# Designing a nanobody against a Pasteurellaceae RelE-like protein

The target is a Pasteurellaceae protein annotated as addiction module antitoxin/putative RelE toxin-like protein, plasmid stabilization system.

Target sequence: MLQLSPTNAYKRDFKKIASELMASAEYIEVMYCLMHQLPLAEKYKDHPLQGELQGFRDCHIKPDLVLIYAVENNLLRLVRLGSHSELFG

Starting nanobody, numbered sequentially along the chain: QVQLQESGGGLVQAGGSLRLSCAASGRTSSASANAWFRQTPGKEREFVAAIISSSGRTLYADSVKGRLTISRGNAKNTVSLQMNVLKPDDTAVYYCAAIFMNEVNIEIYWGQGTQVTVSS

A model of the two together, with the target as the first chain:
């Protein structure tokens, strides 16, 4: 099981939507799968990022709720959490 | 600490029903969600269903939608999984879980598991 390694940006992102996120079984399922390195269901659209974000992955906890993460040295690095426009816009 | 105990497992013929129950003791307040997972030999535990404490919202794995229902039980600090139209593929050890989460950590407490066996 991977250890969580959230960035300060992720922690701020989480706090902005904490109540909504704690009401999200999708977040629980995604986090469980990532921590155990299990495949995510197709609906989560997990895929690698390119360019400046090469080495990171993007998955969609909800259609407009994106998690940017990486797996490195037994760590699940949690980089950002938010809408497409907030993270990429 | 949180201690969880599942009950209600057993042997049932395909198409049949079972109701699993999970009783929590110890620190029972403040869990973010309760969930059911299942495991067959040689595989990792897989998500089955969850219910969110604050909202009562539920989520189901695609393989069980429409057949399994998670709910809060009648007794204090219990969670139930109603299992209908059971298939041999549902054969597994079913684990109840209590989930505590915040921006830095996710803790999952597991029960001991209860065996469900669905014969053809």
């Amino acid at each position: 099981m991977l250890q969580l390694s959230p960035t300060n940006a992720y922690k701020r992102d989480f706090k902005k939507i904490a109540s909504e996120l704690m009401a999200s079984a999708e977040y629980i399922e995604v986090m469980y799968c990532l921590m155990h390195q299990l495949p995510l269901a197709e609906k989560y659209k997990d895929h690698p990022l390119q360019g400046e974000l090469q080495g990171f992955r993007d998955c969609h906890i909800k259609p407009d709720l994106v998690l940017i993460y990486a797996v490195e040295n037994n760590l699940l690095r949690l980089v950002r959490l938010g809408s497409h426009s907030e993270l990429f816009g | 600490q949180v201690q969880l105990q599942e009950s209600g497992g057993g042997l049932v013929q395909a198409g049949g029903s079972l109701r699993l129950s999970c009783a929590a003791s110890g620190r029972t307040s403040s869990a973010s969600a309760n969930a059911w997972f299942r495991q067959t030999p040689g595989k990792e535990r897989e998500f089955v269903a969850a219910i969110i404490s604050s909202s009562g919202r539920t989520l189901y794995a695609d393989s069980v939608k429409g057949r399994l229902t998670i709910s809060r039980g009648n007794a204090k600090n219990t969670v139930s999984l109603q299992m209908n139209v059971l298939k041999p593929d549902d054969t597994a050890v079913y684990y109840c879980a209590a989930i505590f989460m915040n921006e830095v950590n996710i803790e999952i407490y597991w029960g001991q598991g209860t065996q469900v066996t669905v014969s053809s």

All structures and binding effects described here are computed, not measured.

## CDR3 and CDR2

What does N105S do to the starting design, our baseline, where N105 only grazes the target's L4?

Prediction: The modelled interaction stays about the same. Serine makes equally faint contact, and the baseline is kept.

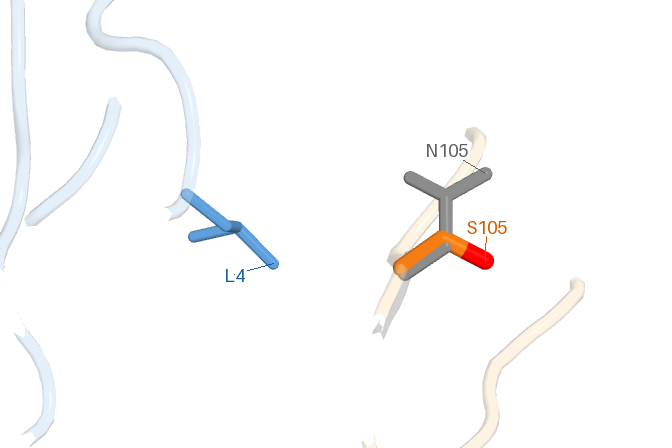
N105S beside target L4, with the old side chain gray, the new one orange and target residues blue. Only one of the repeated predictions is pictured each time, with dashes for its possible hydrogen bonds; some don't hold up in repeat predictions, and the text doesn't count them.

What about S54F+I108V? S54 brushes the target's M22 and A23, while I108 rests against its Y32.

Prediction: The variant is inferior by the score and is dropped. It cannot be placed reliably on the target, so there are no contacts to explain why.

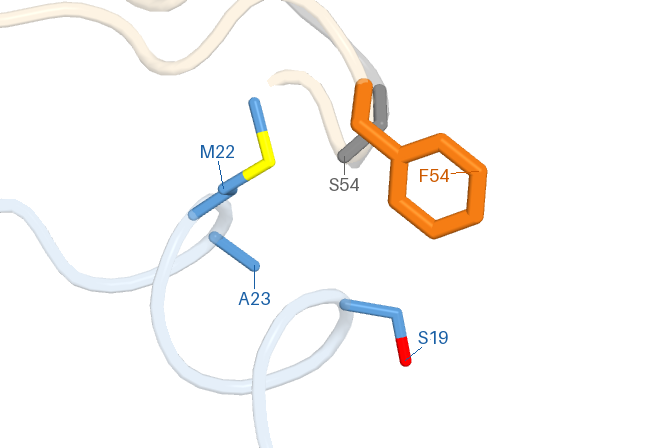
S54F with target S19, M22 and A23.

How does A50I+R57M+V104F fare? A50 skims target A25, R57 sits near the target's likewise positive K62, and V104 leans on target K11.

Prediction: Affinity is essentially unchanged by the score, so the baseline stays. I50 reaches target A25 and I28, M57 finds no lasting partner, and F104 still meets K11. Added contact need not bring a gain.

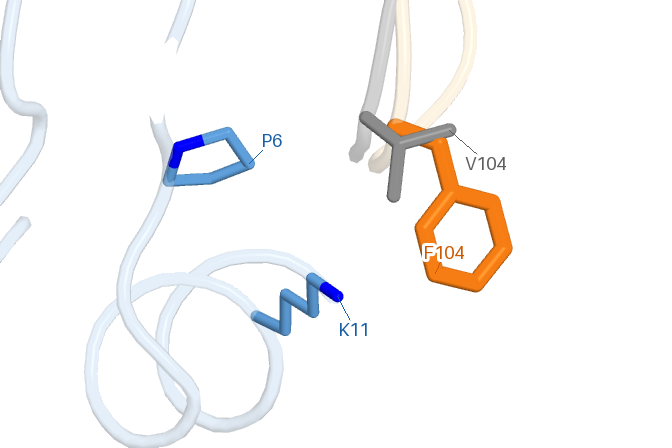
V104F with target P6 and K11.

What happens with R57K+V104Y+I106F? R57 and V104 start beside target K62 and K11 again, and I106 lies against target L4, M31 and M35.

Prediction: The modelled interaction gets much stronger, and this becomes the baseline. K57 grazes target A23, and Y104 stays on K11. F106 leaves L4 but spans Y27, I28, M31 and M35. A broad nonpolar ring plausibly suits that greasy helical surface, though the swaps share the credit.

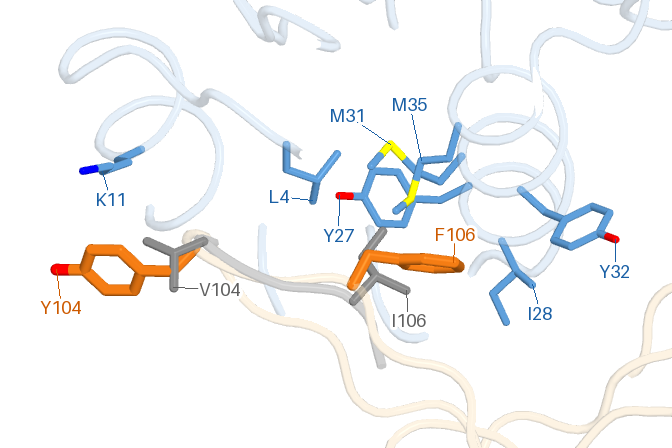
I106F and V104Y with target residues including K11, Y27, I28, M31 and M35.

## The CDR3 loop up close

What follows from Y104F+F106L, with Y104 on target K11 and F106 across target Y27, I28, M31 and M35?

Prediction: A large decrease in predicted affinity rules it out. F104 retains K11, but L106 holds only M31. The smaller leucine probably covers too little, although the lost hydroxyl at 104 may also matter.

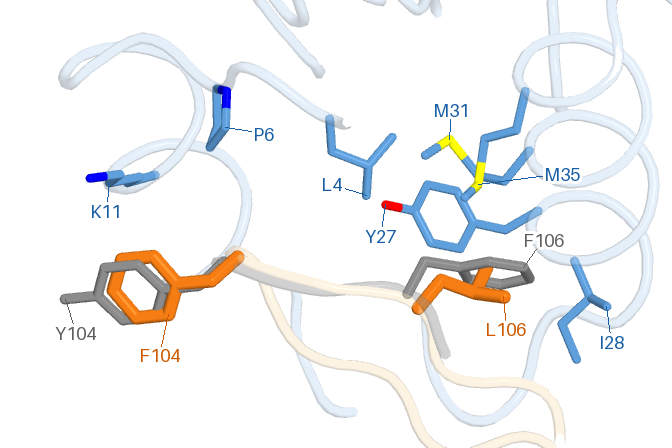
F106L and Y104F with target residues including K11, Y27, I28 and M31.

How does F106H alone affect the same stretch of target helix, from Y27 to M35?

Prediction: It is expected to hurt greatly, so F106 stays. Histidine keeps M31 and M35 but loses Y27 and I28. Its smaller, polar ring seems a poor match for this hydrophobic patch.

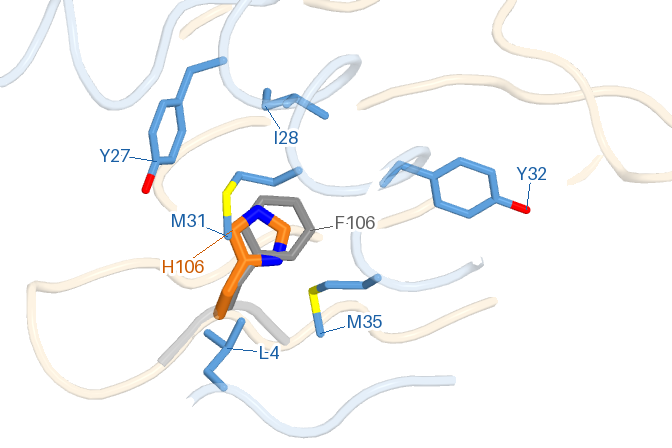
F106H with target residues including Y27, I28, M31 and M35.

What does M101E+N102K do? M101 nestles against target M22, Y27 and I28, and N102 just reaches target F14.

Prediction: The modelled interaction gets far weaker, and the variant is discarded. E101 moves to F14, and K102 has no stable contact. The nanobody shifts: F106 meets target L21 and M22, while F37, E44 and L59 lose target Y32, L38 and A25, respectively. Putting a charge among nonpolar residues at 101 is a plausible cause.

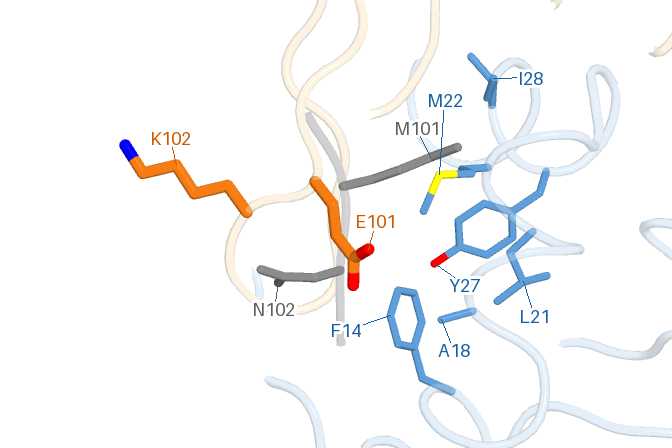
M101E and N102K with target residues including F14, M22, Y27 and I28.

And N102D by itself, at that light contact with target F14?

Prediction: The score is about level, leaving the baseline in place. Aspartate merely brushes target F14 and Y27, so this position appears peripheral enough to accept a negative charge.

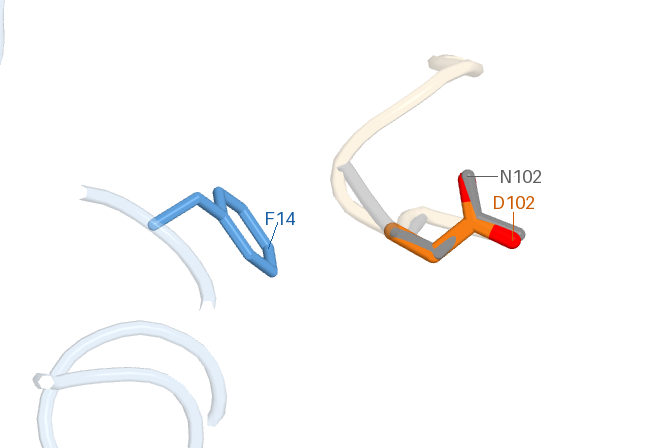
N102D beside target F14.

## Around the target's M22 to I28

What comes of A33Y in CDR1, where alanine scarcely reaches target I28?

Prediction: Predicted affinity increases sharply, giving a new baseline. Tyrosine lies against target M22 and I28 and hydrogen-bonds to the M22 backbone. I99 loses its hold on I28, and F106 on Y27 and I28. The ring likely fills space that alanine leaves empty, with its hydroxyl as an anchor.

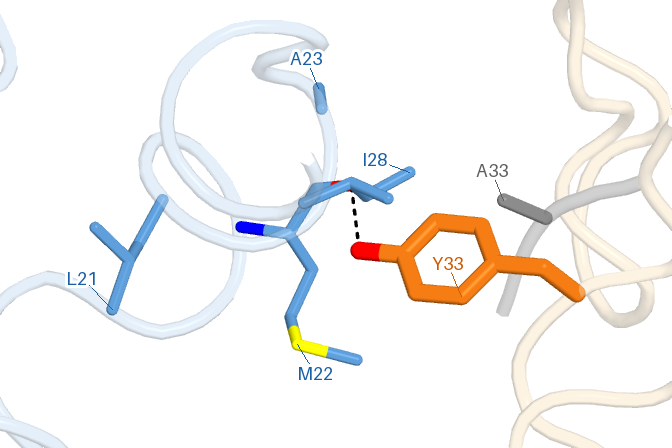
A33Y with target L21, M22, A23 and I28.

How about L59Y+M101Y+Y104Q? L59 touches target A23 and A25, M101 now meets target Y27, I28 and M31, and Y104 rests on target K11.

Prediction: This variant is far inferior by the score and is set aside. Y59 and Y101 hydrogen-bond to the backbones of target A23 and M22, respectively, and Q104 keeps K11, while framework F47 loses target I28. The contacts do not readily explain the drop, though Y101 might crowd the region Y33 occupies.

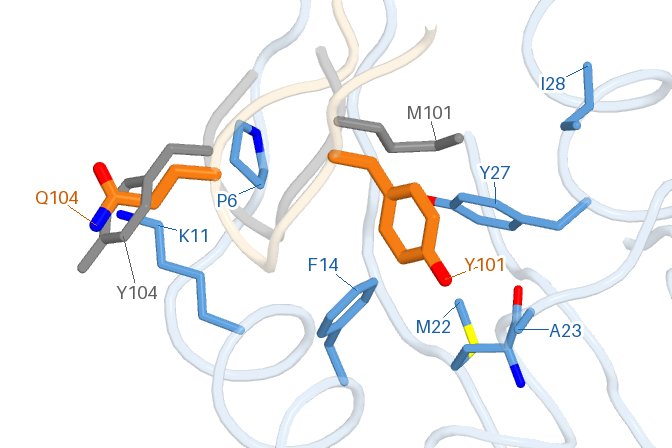
M101Y and Y104Q with target residues including K11, F14, M22 and Y27.

What is the effect of I52M+M101A, with I52 against target A23 and M101 against target Y27, I28 and M31?

Prediction: The pair is expected to help and joins the baseline. M52 covers target M22 as well as A23, while A101 only skims M22 and Y27. R45 regains a backbone hydrogen bond with target Y32, L59 adds S24, and F106 trades M35 for Y27. A smaller residue at 101 may let its neighbors settle, but neither swap is tested alone.

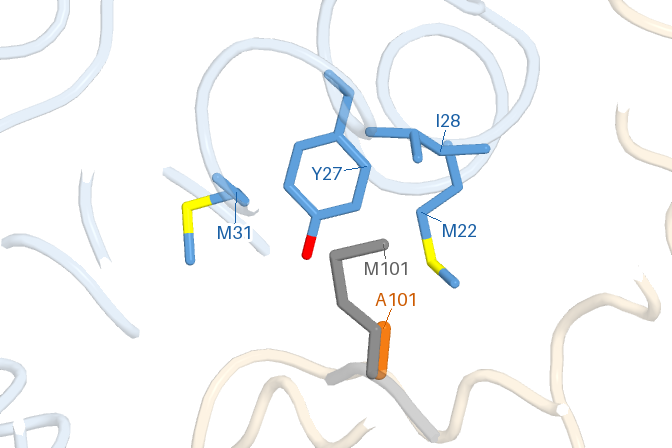
M101A with target M22, Y27, I28 and M31.

Does L59I matter, given that L59 lies along target A23, S24 and A25?

Prediction: Modelled binding hardly moves, and leucine stays. Isoleucine, similar in size and greasiness, covers the same residues. R45 loses its bond to target Y32 and F106 its contact with I28, at little apparent cost.

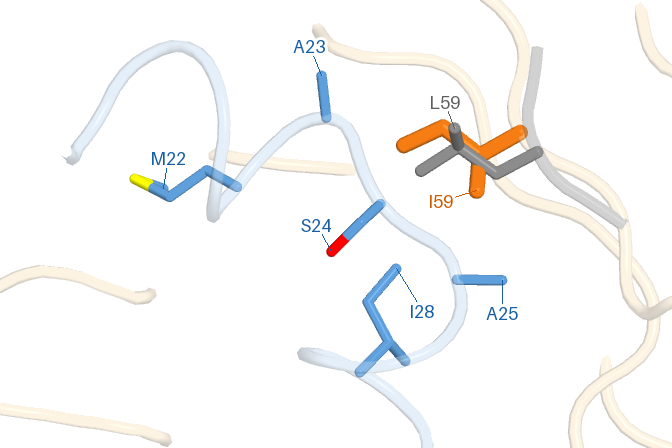
L59I with target residues including A23, S24 and A25.

What about L59I+N102L+Y104S? Alongside L59 on target A23 to A25, N102 grazes target F14 and Y27, and Y104 leans on target K11.

Prediction: The variant roughly ties with the baseline and is not adopted. I59 keeps leucine's partners, and the same R45 and F106 contacts disappear. L102 picks up target M22, while S104 only brushes L4, P6 and K11. Tyrosine at 104 may be dispensable, or L102 may compensate.

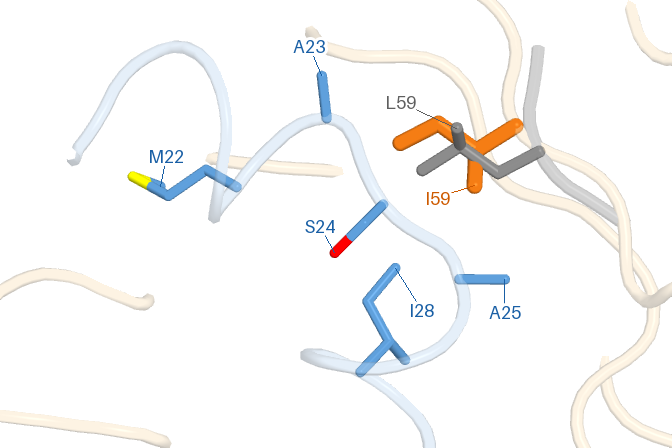
L59I with target M22, A23, S24, A25 and I28.

What does S32D do in CDR1, where serine makes faint contact with target M22?

Prediction: Predicted affinity holds steady, so S32 remains. Aspartate sits more fully against M22, but a carboxylate probably gains little from a nonpolar neighbor.

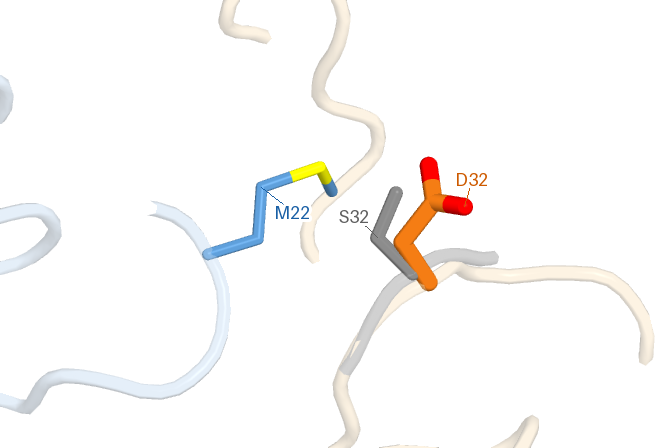
S32D beside target M22.

How does K57M+I99F+F106W fare? K57 now touches target A23 and hydrogen-bonds to its backbone, I99 grazes target I28, and F106 covers target Y27, I28 and M31.

Prediction: The modelled interaction gets much weaker, and the baseline stands. M57 keeps A23 without the hydrogen bond, F99 presses on I28, and W106 meets Y27, M31, Y32 and M35. R45 loses its bond to Y32. Crowding by larger rings or the missing lysine bond could be responsible.

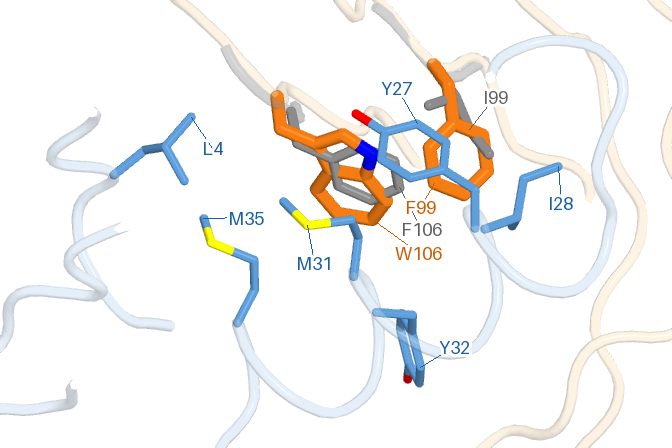
F106W and I99F with target residues including Y27, I28, M31, Y32 and M35.

What happens with M52S, where methionine covers target M22 and A23?

Prediction: The score shows no real change, and M52 is retained. Serine makes no lasting contact, and K57 no longer rests against A23. This hints that the earlier I52M+M101A gain owes more to the alanine.

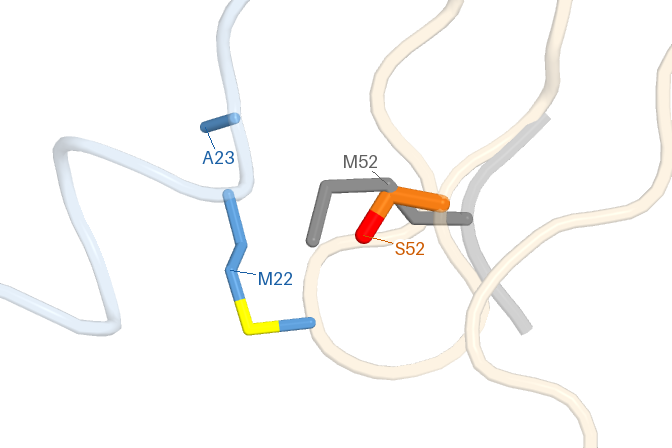
M52S with target M22 and A23.

## What this target wants

The best design carries A33Y+I52M+R57K+M101A+V104Y+I106F. It is far superior to the start by the score, with a confidently predicted interface.

Final sequence: QVQLQESGGGLVQAGGSLRLSCAASGRTSSASYNAWFRQTPGKEREFVAAIMSSSGKTLYADSVKGRLTISRGNAKNTVSLQMNVLKPDDTAVYYCAAIFANEYNFEIYWGQGTQVTVSS

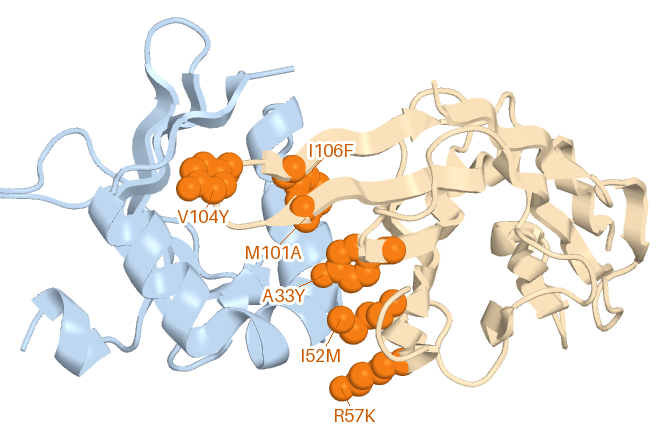
The final complex, with the target pale blue, the nanobody pale orange and side chains that differ from the start as orange spheres.

The predictions favor well-fitted aromatic rings on the target's hydrophobic M22, Y27, I28 and M31. Tyrosine at binder position 33 combines nonpolar contact with a hydrogen bond to the M22 backbone. Phenylalanine is preferred at 106: histidine scores much worse, as do variants containing leucine or tryptophan. Alanine at 101 and lysine at 57, which bonds to the target's A23 backbone, also fit, though the evidence comes from combined swaps.

Around this core, the model places the binder's F37, R45, I108 and W110 at target Y32, and F47 on target A25, I28 and E29. Binder E103 and D62 form salt bridges with target K15 and K43, respectively. Of these supporting residues, only I108 is ever varied, in an unfavorable pair.

Binder positions 32, 52, 59, 102, 104 and 105 each tolerate some substitution. The predictions argue against polarity at 106 and, less directly, against charge or a bulky ring at 101 and larger rings at 99 and 106 together.